Target, a bacterial DUF1579 domain-containing protein: MEGSFRRLPDRLVGSTTWVGYDGISNHKKLLDSNADFEEFEVDNPEKHLHIKAQTLRLYNPDSHQWSIYPLDLDKGVLSLPPVVGQFTGNRGEFYDQEQYKGRSILVRYVWLNISPKSARMEQSFSPDGGKTWETNWICELTR

Starting binder, a nanobody (VHH): QVQLQESGGGLVQPGGSLRLSCAASGTTLNRYGTGWYRQAPGKERELVASIETLGVREYAESVEGRFTISRDNVKNTLYLQMNSLKPEDTAMYYCRDENTDSWGQGTQVTVSS

Predicted structure:
Amino acid sequence: MEGSFRRLPDRLVGSTTWVGYDGISNHKKLLDSNADFEEFEVDNPEKHLHIKAQTLRLYNPDSHQWSIYPLDLDKGVLSLPPVVGQFTGNRGEFYDQEQYKGRSILVRYVWLNISPKSARMEQSFSPDGGKTWETNWICELTR
Amino acid sequence: QVQLQESGGGLVQPGGSLRLSCAASGTTLNRYGTGWYRQAPGKERELVASIETLGVREYAESVEGRFTISRDNVKNTLYLQMNSLKPEDTAMYYCRDENTDSWGQGTQVTVSS
């Protein structure tokens, strides 16, 4: 799938300055059902950026949740802990908690508009326990 | 106090390799928002490599395929493996952590015969 990617370099400050790039995302279902591998790669000569990401995604049939494990290619390990979430219909919601510029924040990853020909992913930060959210990374994939 | 300490720079011949380290203290490096920048004399500081959301790794086009960013969570240390070094890689290299809005003091890399 071809992709359009953009992100805010400055987050949680009301910035509207986005940095964008284009690339390719490849998904491969591993074995028959409960594992998925994503690889995406972006080359943006105009921005002088090359971006690579690889994730292993595993479904837990007991909890009905997915775990997303970023790969650490340098060390041959999975990044832990995984990001965990679930899909309801064509919407996936995944949550994490991190530190950003000295603040404890919630991170939300939302997959939207999933079809054979398209998908959208949004990353958002909340500095206030989920009361407000700033979307600061957007990936739009098309076939 | 948050401190980032780079090491591993030095003088190396073209085609050589170096591994830079950035040890963090006073904070735990995040899974994302950490990276390496460089500044050559008379030039602006530029991104070299970063680890972003969901393990996304960003590389400057000029270093793609030659440099690899990685992180050791146990040692709380960010690395930059630099292979096939060229004279244009000569710069002061800085570690950046967006979590704490912090920069290291830098480590010099010089590539010359």

The site lies mostly on the target's β-strands. It includes nonpolar and aromatic residues such as F40, I51, P70, Y100, Y109, F125 and W137, along with charged ones such as R7, D72, D96 and E98, and loops add R11, D74 and K101. Both chains are numbered sequentially, so nanobody positions follow no antibody scheme. Every structure here, like every gain, loss or tie, is computed rather than measured. The starting design has no reliably predicted placement on the target.

Round 1 makes the binder mutation Y32I, in CDR1, and the design ranks higher than the start. The nanobody now has a defined pose, with I32 resting against target Y100 and F125. A compact aliphatic side chain may fit beside these rings more easily than a tyrosine does, although there are no trustworthy earlier contacts for comparison. This variant becomes the working design, the best so far, on which new mutations are made and against which they are judged.

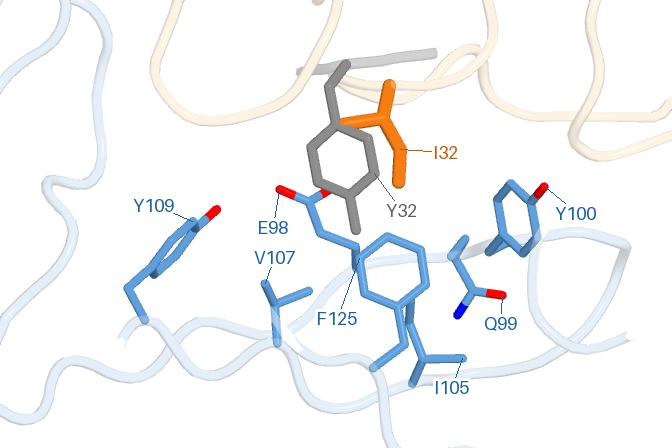
Binder Y32I beside target Y100 and F125, with the old side chain in gray, the new one in orange and target residues in blue. The close-ups each come from a single predicted structure, whose polar contacts are dashed; the description keeps to bonds found in a majority of the models.

Round 2 tries L54D in CDR2, and predicted binding is greatly reduced. L54 lies against target V83 and Y109, whereas the aspartate variant cannot be placed with confidence. The likely cost is exchanging a hydrophobic contact for a carboxylate that would have to shed water in largely nonpolar surroundings. L54 stays.

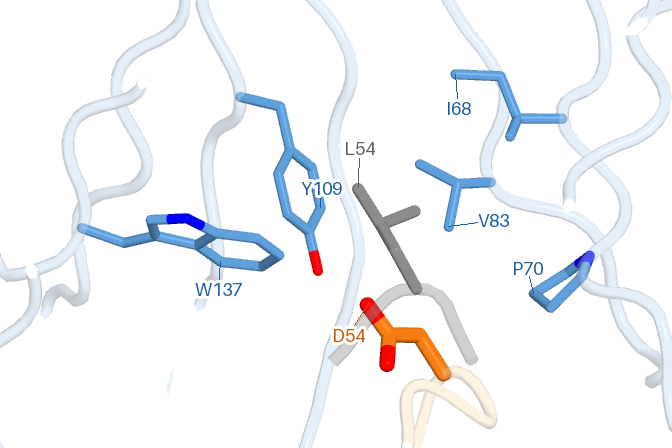
Binder L54D, laid onto the earlier design's pose, with target P70, V83 and Y109.

In round 3, R31I in CDR1 is predicted to be harmful. R31 forms salt bridges with target D96 and E98 and a hydrogen bond to the backbone of target P81, while isoleucine only grazes target E98. Elsewhere, binder T53 and V56 gain contact with target F125 and I51, respectively, and binder E52 loses a salt bridge to target R7. This acidic patch appears to prefer a long, positively charged hydrogen-bond donor, and the arginine is retained.

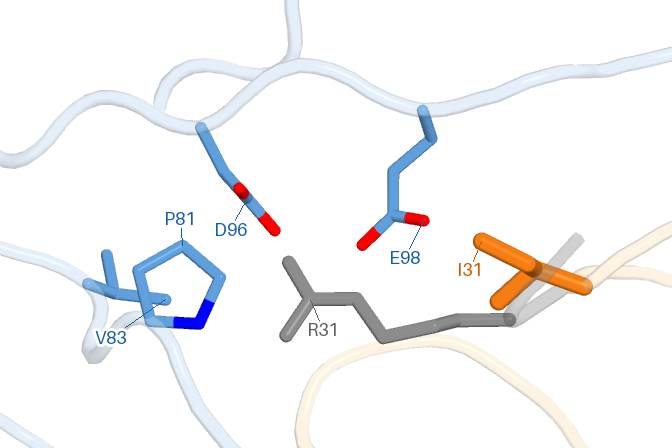
Binder R31I with target P81, V83, D96 and E98.

Round 4 pairs L54F in CDR2 with N99Y in CDR3, and the variant ranks far lower. In the working design, L54 touches target V83 and Y109, while N99 lies along target Q99 and Y100 and hydrogen-bonds to the backbone of target K101 and G102. With both rings introduced, no dependable pose emerges. Phenylalanine could crowd the leucine's space, or tyrosine could disrupt the asparagine's hydrogen bonds, but the effects cannot be separated. Neither mutation is kept.

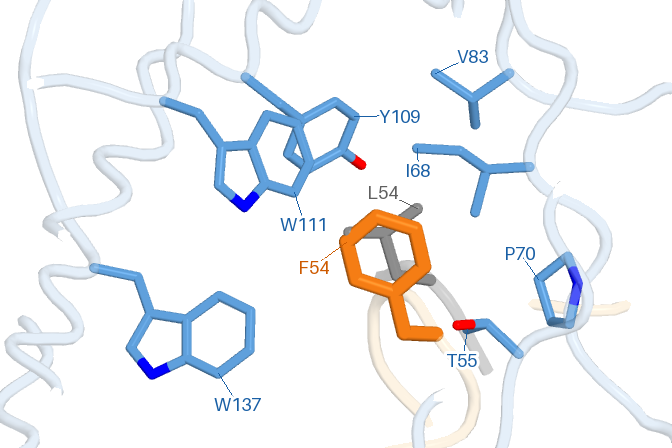
Binder L54F among target I68, P70, V83, Y109 and W111.

Round 5 introduces T53M in CDR2, which is inferior by the score. T53 sits against target Y109 and Q123 and hydrogen-bonds to the latter, and with methionine the placement becomes uncertain. Methionine is longer and has no hydroxyl, so crowding, the missing hydrogen bond or both could be responsible. The working design keeps T53.

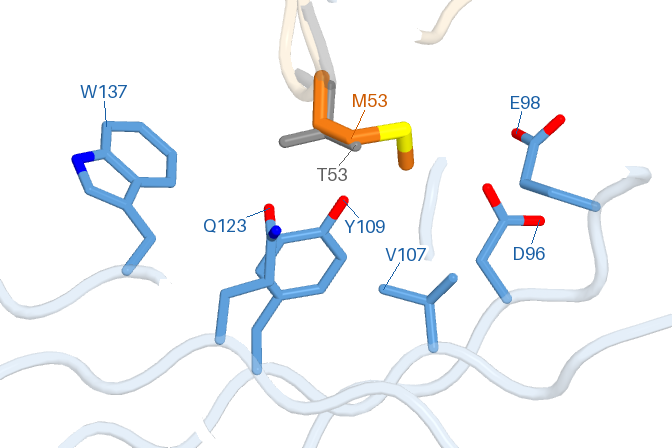
Binder T53M with target Y109, Q123 and W137.

With L54S in CDR2, round 6 ranks far below the working design. The leucine's contacts with target V83 and Y109 give way to a complex with no clear arrangement. Serine is small and neutral, so charge alone is unlikely to explain the aspartate result. The simpler inference is that both mutations remove hydrophobic packing that the interface needs. The serine is discarded.

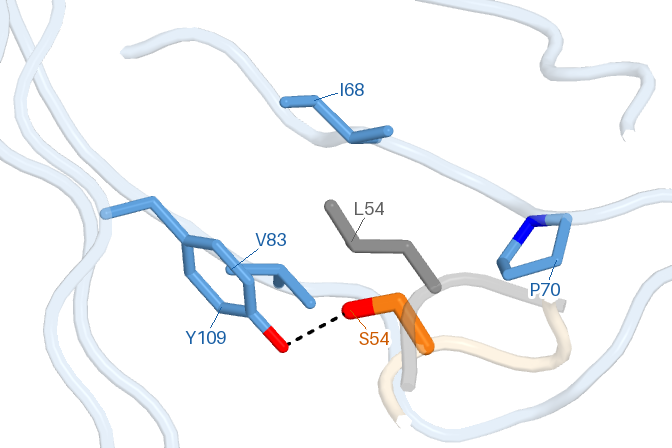
Binder L54S with target I68, P70, V83 and Y109.

Round 7 combines N30L and R31F in CDR1, and predicted binding is reduced. N30 touches target Q99 and hydrogen-bonds to its backbone, and R31 engages target D96, E98 and P81. Neither new side chain can make such polar bonds, and the variant lacks a reliable pose. The result agrees with R31I, but it leaves the separate effect of N30L unknown. Both mutations are dropped.

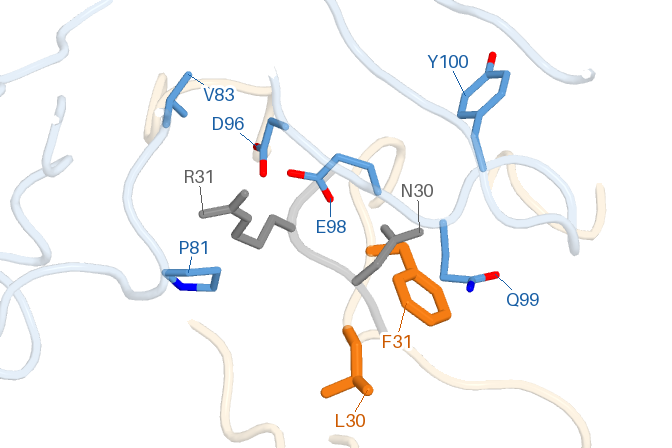
Binder N30L and R31F with target P81, D96, E98 and Q99.

Round 8 tries G55N in CDR2, and predicted binding is improved. The glycine only brushes target K52, A53 and P70, whereas asparagine hydrogen-bonds to the backbone of target L71. Nearby, binder L54 gains contact with target P70, binder R57 gains a salt bridge to target D74, and binder T53 trades packing on target Y109 for F125. Binder S70 loses its hydrogen bond to target D74. The amide plausibly helps by engaging a backbone group that glycine has no side chain to reach. G55N joins the working design.

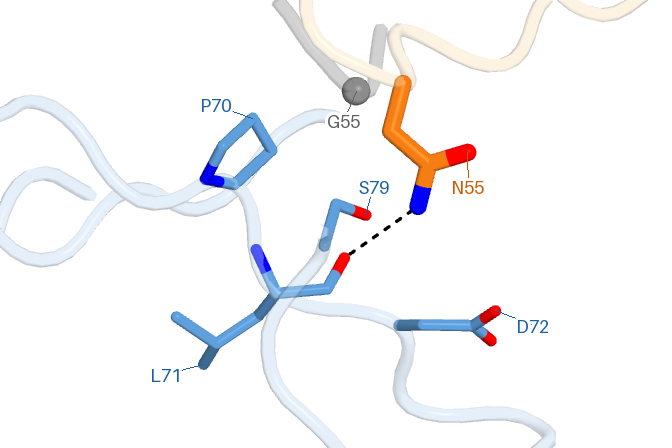
Binder G55N with target P70, L71, D72 and S79.

In round 9, the CDR2 pair E52F and R57K is superior by the score. Binder position 52 gives up a salt bridge with target R11 and instead lays a ring against target R7 and W137. K57 preserves what the arginine does, pairing its backbone with that of target K52 and forming salt bridges with target D72 and D74. Binder L47, E58 and E64 gain contacts with target L49, Y21 and H50, respectively, while some others lapse, including binder T53 against target F125. Aromatic rings pack well with both arginine and tryptophan, which may contribute, but neither mutation is tested alone. Both are carried forward.

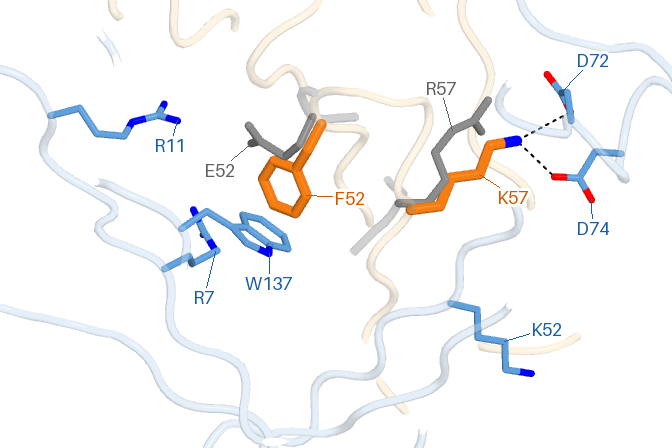
Binder E52F and R57K with target R7, R11, K52, D72, D74 and W137.

Round 10 makes N55W and E58V, both in CDR2, and predicted binding is essentially unchanged. The tryptophan replaces the hydrogen bond to target L71 with packing against target T55, I68, P70, Y109 and W111. The valine keeps the glutamate's contacts with target L49 and I51 but loses both packing and a hydrogen bond to target Y21. The pose also shifts: among other changes, binder I32 leaves target E98 and Y100, and binder T53 loses its bond to target Q123. The broad new contact may simply be offset by these losses. The working design stays as it is.

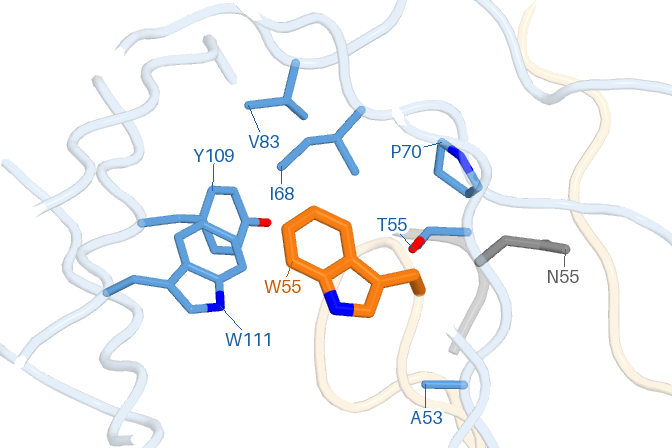
Binder N55W with target T55, I68, P70, Y109 and W111.

Round 11 tests I32L in CDR1, which ranks about level with the working design. Leucine touches the same target residues as isoleucine, E98, Y100 and F125, and its backbone adds a hydrogen bond to target R11. This spot seems to accept either branching pattern in an aliphatic side chain of this size. I32 remains.

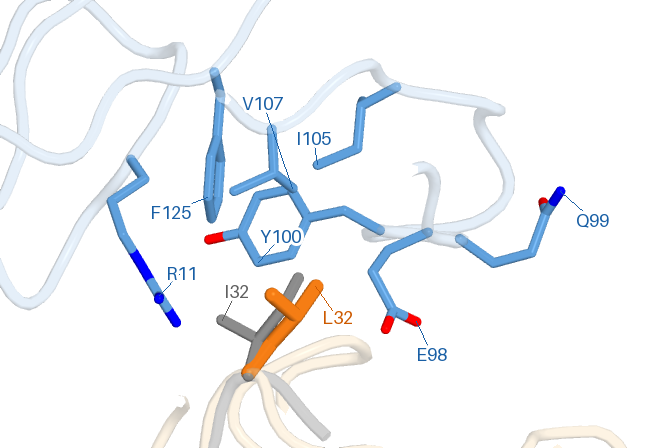
Binder I32L with target R11, E98, Y100 and F125.

In round 12, F52Y in CDR2 and E98R in CDR3 are together predicted to be harmless, though no improvement. Y52 keeps the packing against target R7 and W137 and adds a hydrogen bond to R7. Reversing the charge of binder E98 removes its salt bridge with target R11, and the new arginine only skims target P9, D10 and K101. A gain and a loss may cancel, or both may matter little. Neither mutation is adopted.

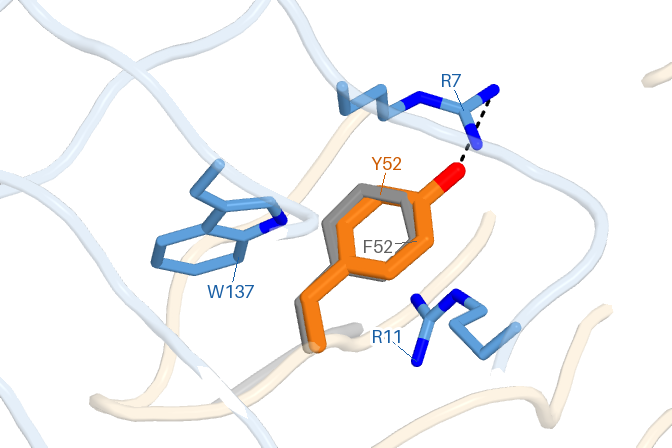
Binder F52Y with target R7, R11 and W137.

Round 13 combines T28I in CDR1 with the reversion K57R in CDR2, and the result is about equal by the score. Binder position 28 has no consistent contact with the target as either residue. R57 keeps the backbone pairing with target K52 and the salt bridge to target D72, though not the one to D74. Either positive residue appears to serve, which hints that E52F matters more than R57K in round 9. The working design retains T28 and K57.

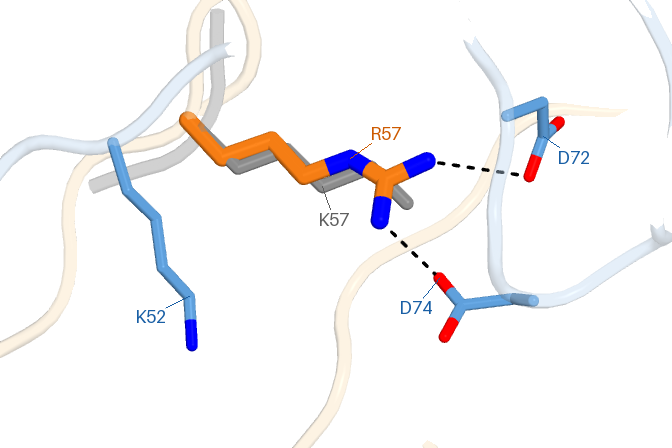
Binder K57R with target K52, D72 and D74.

Round 14 introduces T53S and V56M in CDR2, and the design ranks far higher. Serine keeps the hydrogen bond to target Q123 and touches target W137, where the threonine touches Y109. Methionine retains the valine's contacts with target F40, A53 and W137 and extends to target I51, which binder F52 now also reaches. A longer, flexible side chain may fill this hydrophobic surface more completely, while a small hydroxyl residue at 53 preserves a bond that T53M would sacrifice. The large gain belongs to the pair, and both enter the working design.

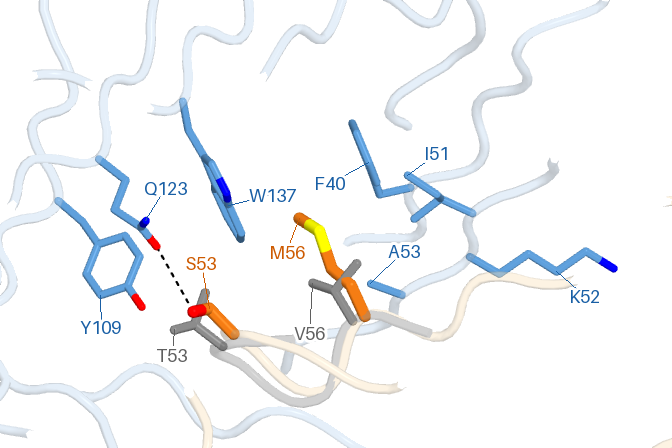
Binder T53S and V56M with target F40, I51, A53, Y109, Q123 and W137.

In round 15, Y59L in CDR2 is predicted to be helpful. Tyrosine and leucine make the same backbone-to-backbone hydrogen bond with target H50, and elsewhere binder R31 loses its salt bridge to target E98. These contacts do not explain the improvement. Y59L is kept.

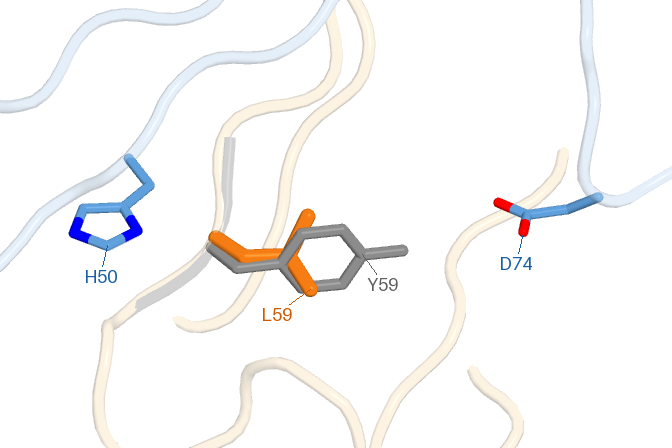
Binder Y59L with target H50 and D74.

The best design overall carries Y32I, E52F, T53S, G55N, V56M, R57K and Y59L. It ranks far higher than the start, and its interface is predicted with confidence.

Final binder: QVQLQESGGGLVQPGGSLRLSCAASGTTLNRIGTGWYRQAPGKERELVASIFSLNMKELAESVEGRFTISRDNVKNTLYLQMNSLKPEDTAMYYCRDENTDSWGQGTQVTVSS

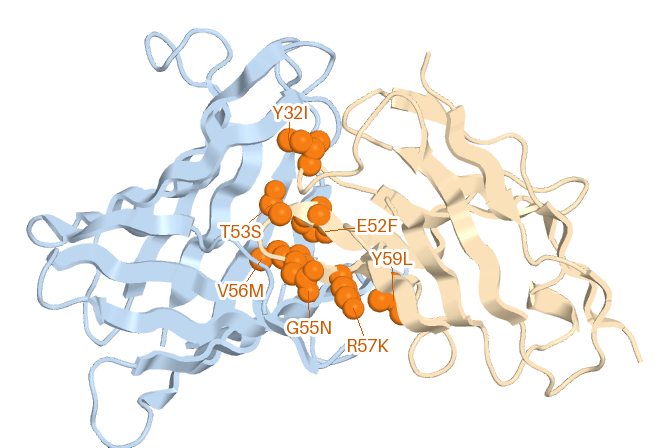
The whole final complex, with the target in pale blue, the binder in pale orange and the side chains that differ from the start as orange spheres.

The predictions favor a binder whose CDR2 and adjoining framework run along a target strand, with the backbones of binder K57, L59 and E61 paired to target K52, H50 and H48. Hydrophobic side chains accompany this pairing. The favored combination has an aromatic ring at binder 52 against target R7 and I51, leucine at 54 against target P70 and Y109, and methionine at 56 across target F40, I51, A53 and W137. Between them sit polar binder residues: a small hydroxyl at 53 for target Q123 and asparagine at 55 for the backbone of target L71. Binder 57 takes lysine or arginine to meet target D72, and leucine is preferred to tyrosine at 59 for reasons that remain unclear.

In CDR1, the predictions favor arginine at 31 for target D96 and the P81 backbone, and isoleucine or leucine at 32 for target Y100 and F125. Binder N30 and N99 hydrogen-bond to the target backbone from Q99 to K101 and are reasonable to preserve, though neither is tested alone. The changes to avoid, on this computed evidence, are a small polar or acidic residue at binder 54, methionine at 53, a hydrophobic replacement for R31, and aromatic rings at 54 and 99 together.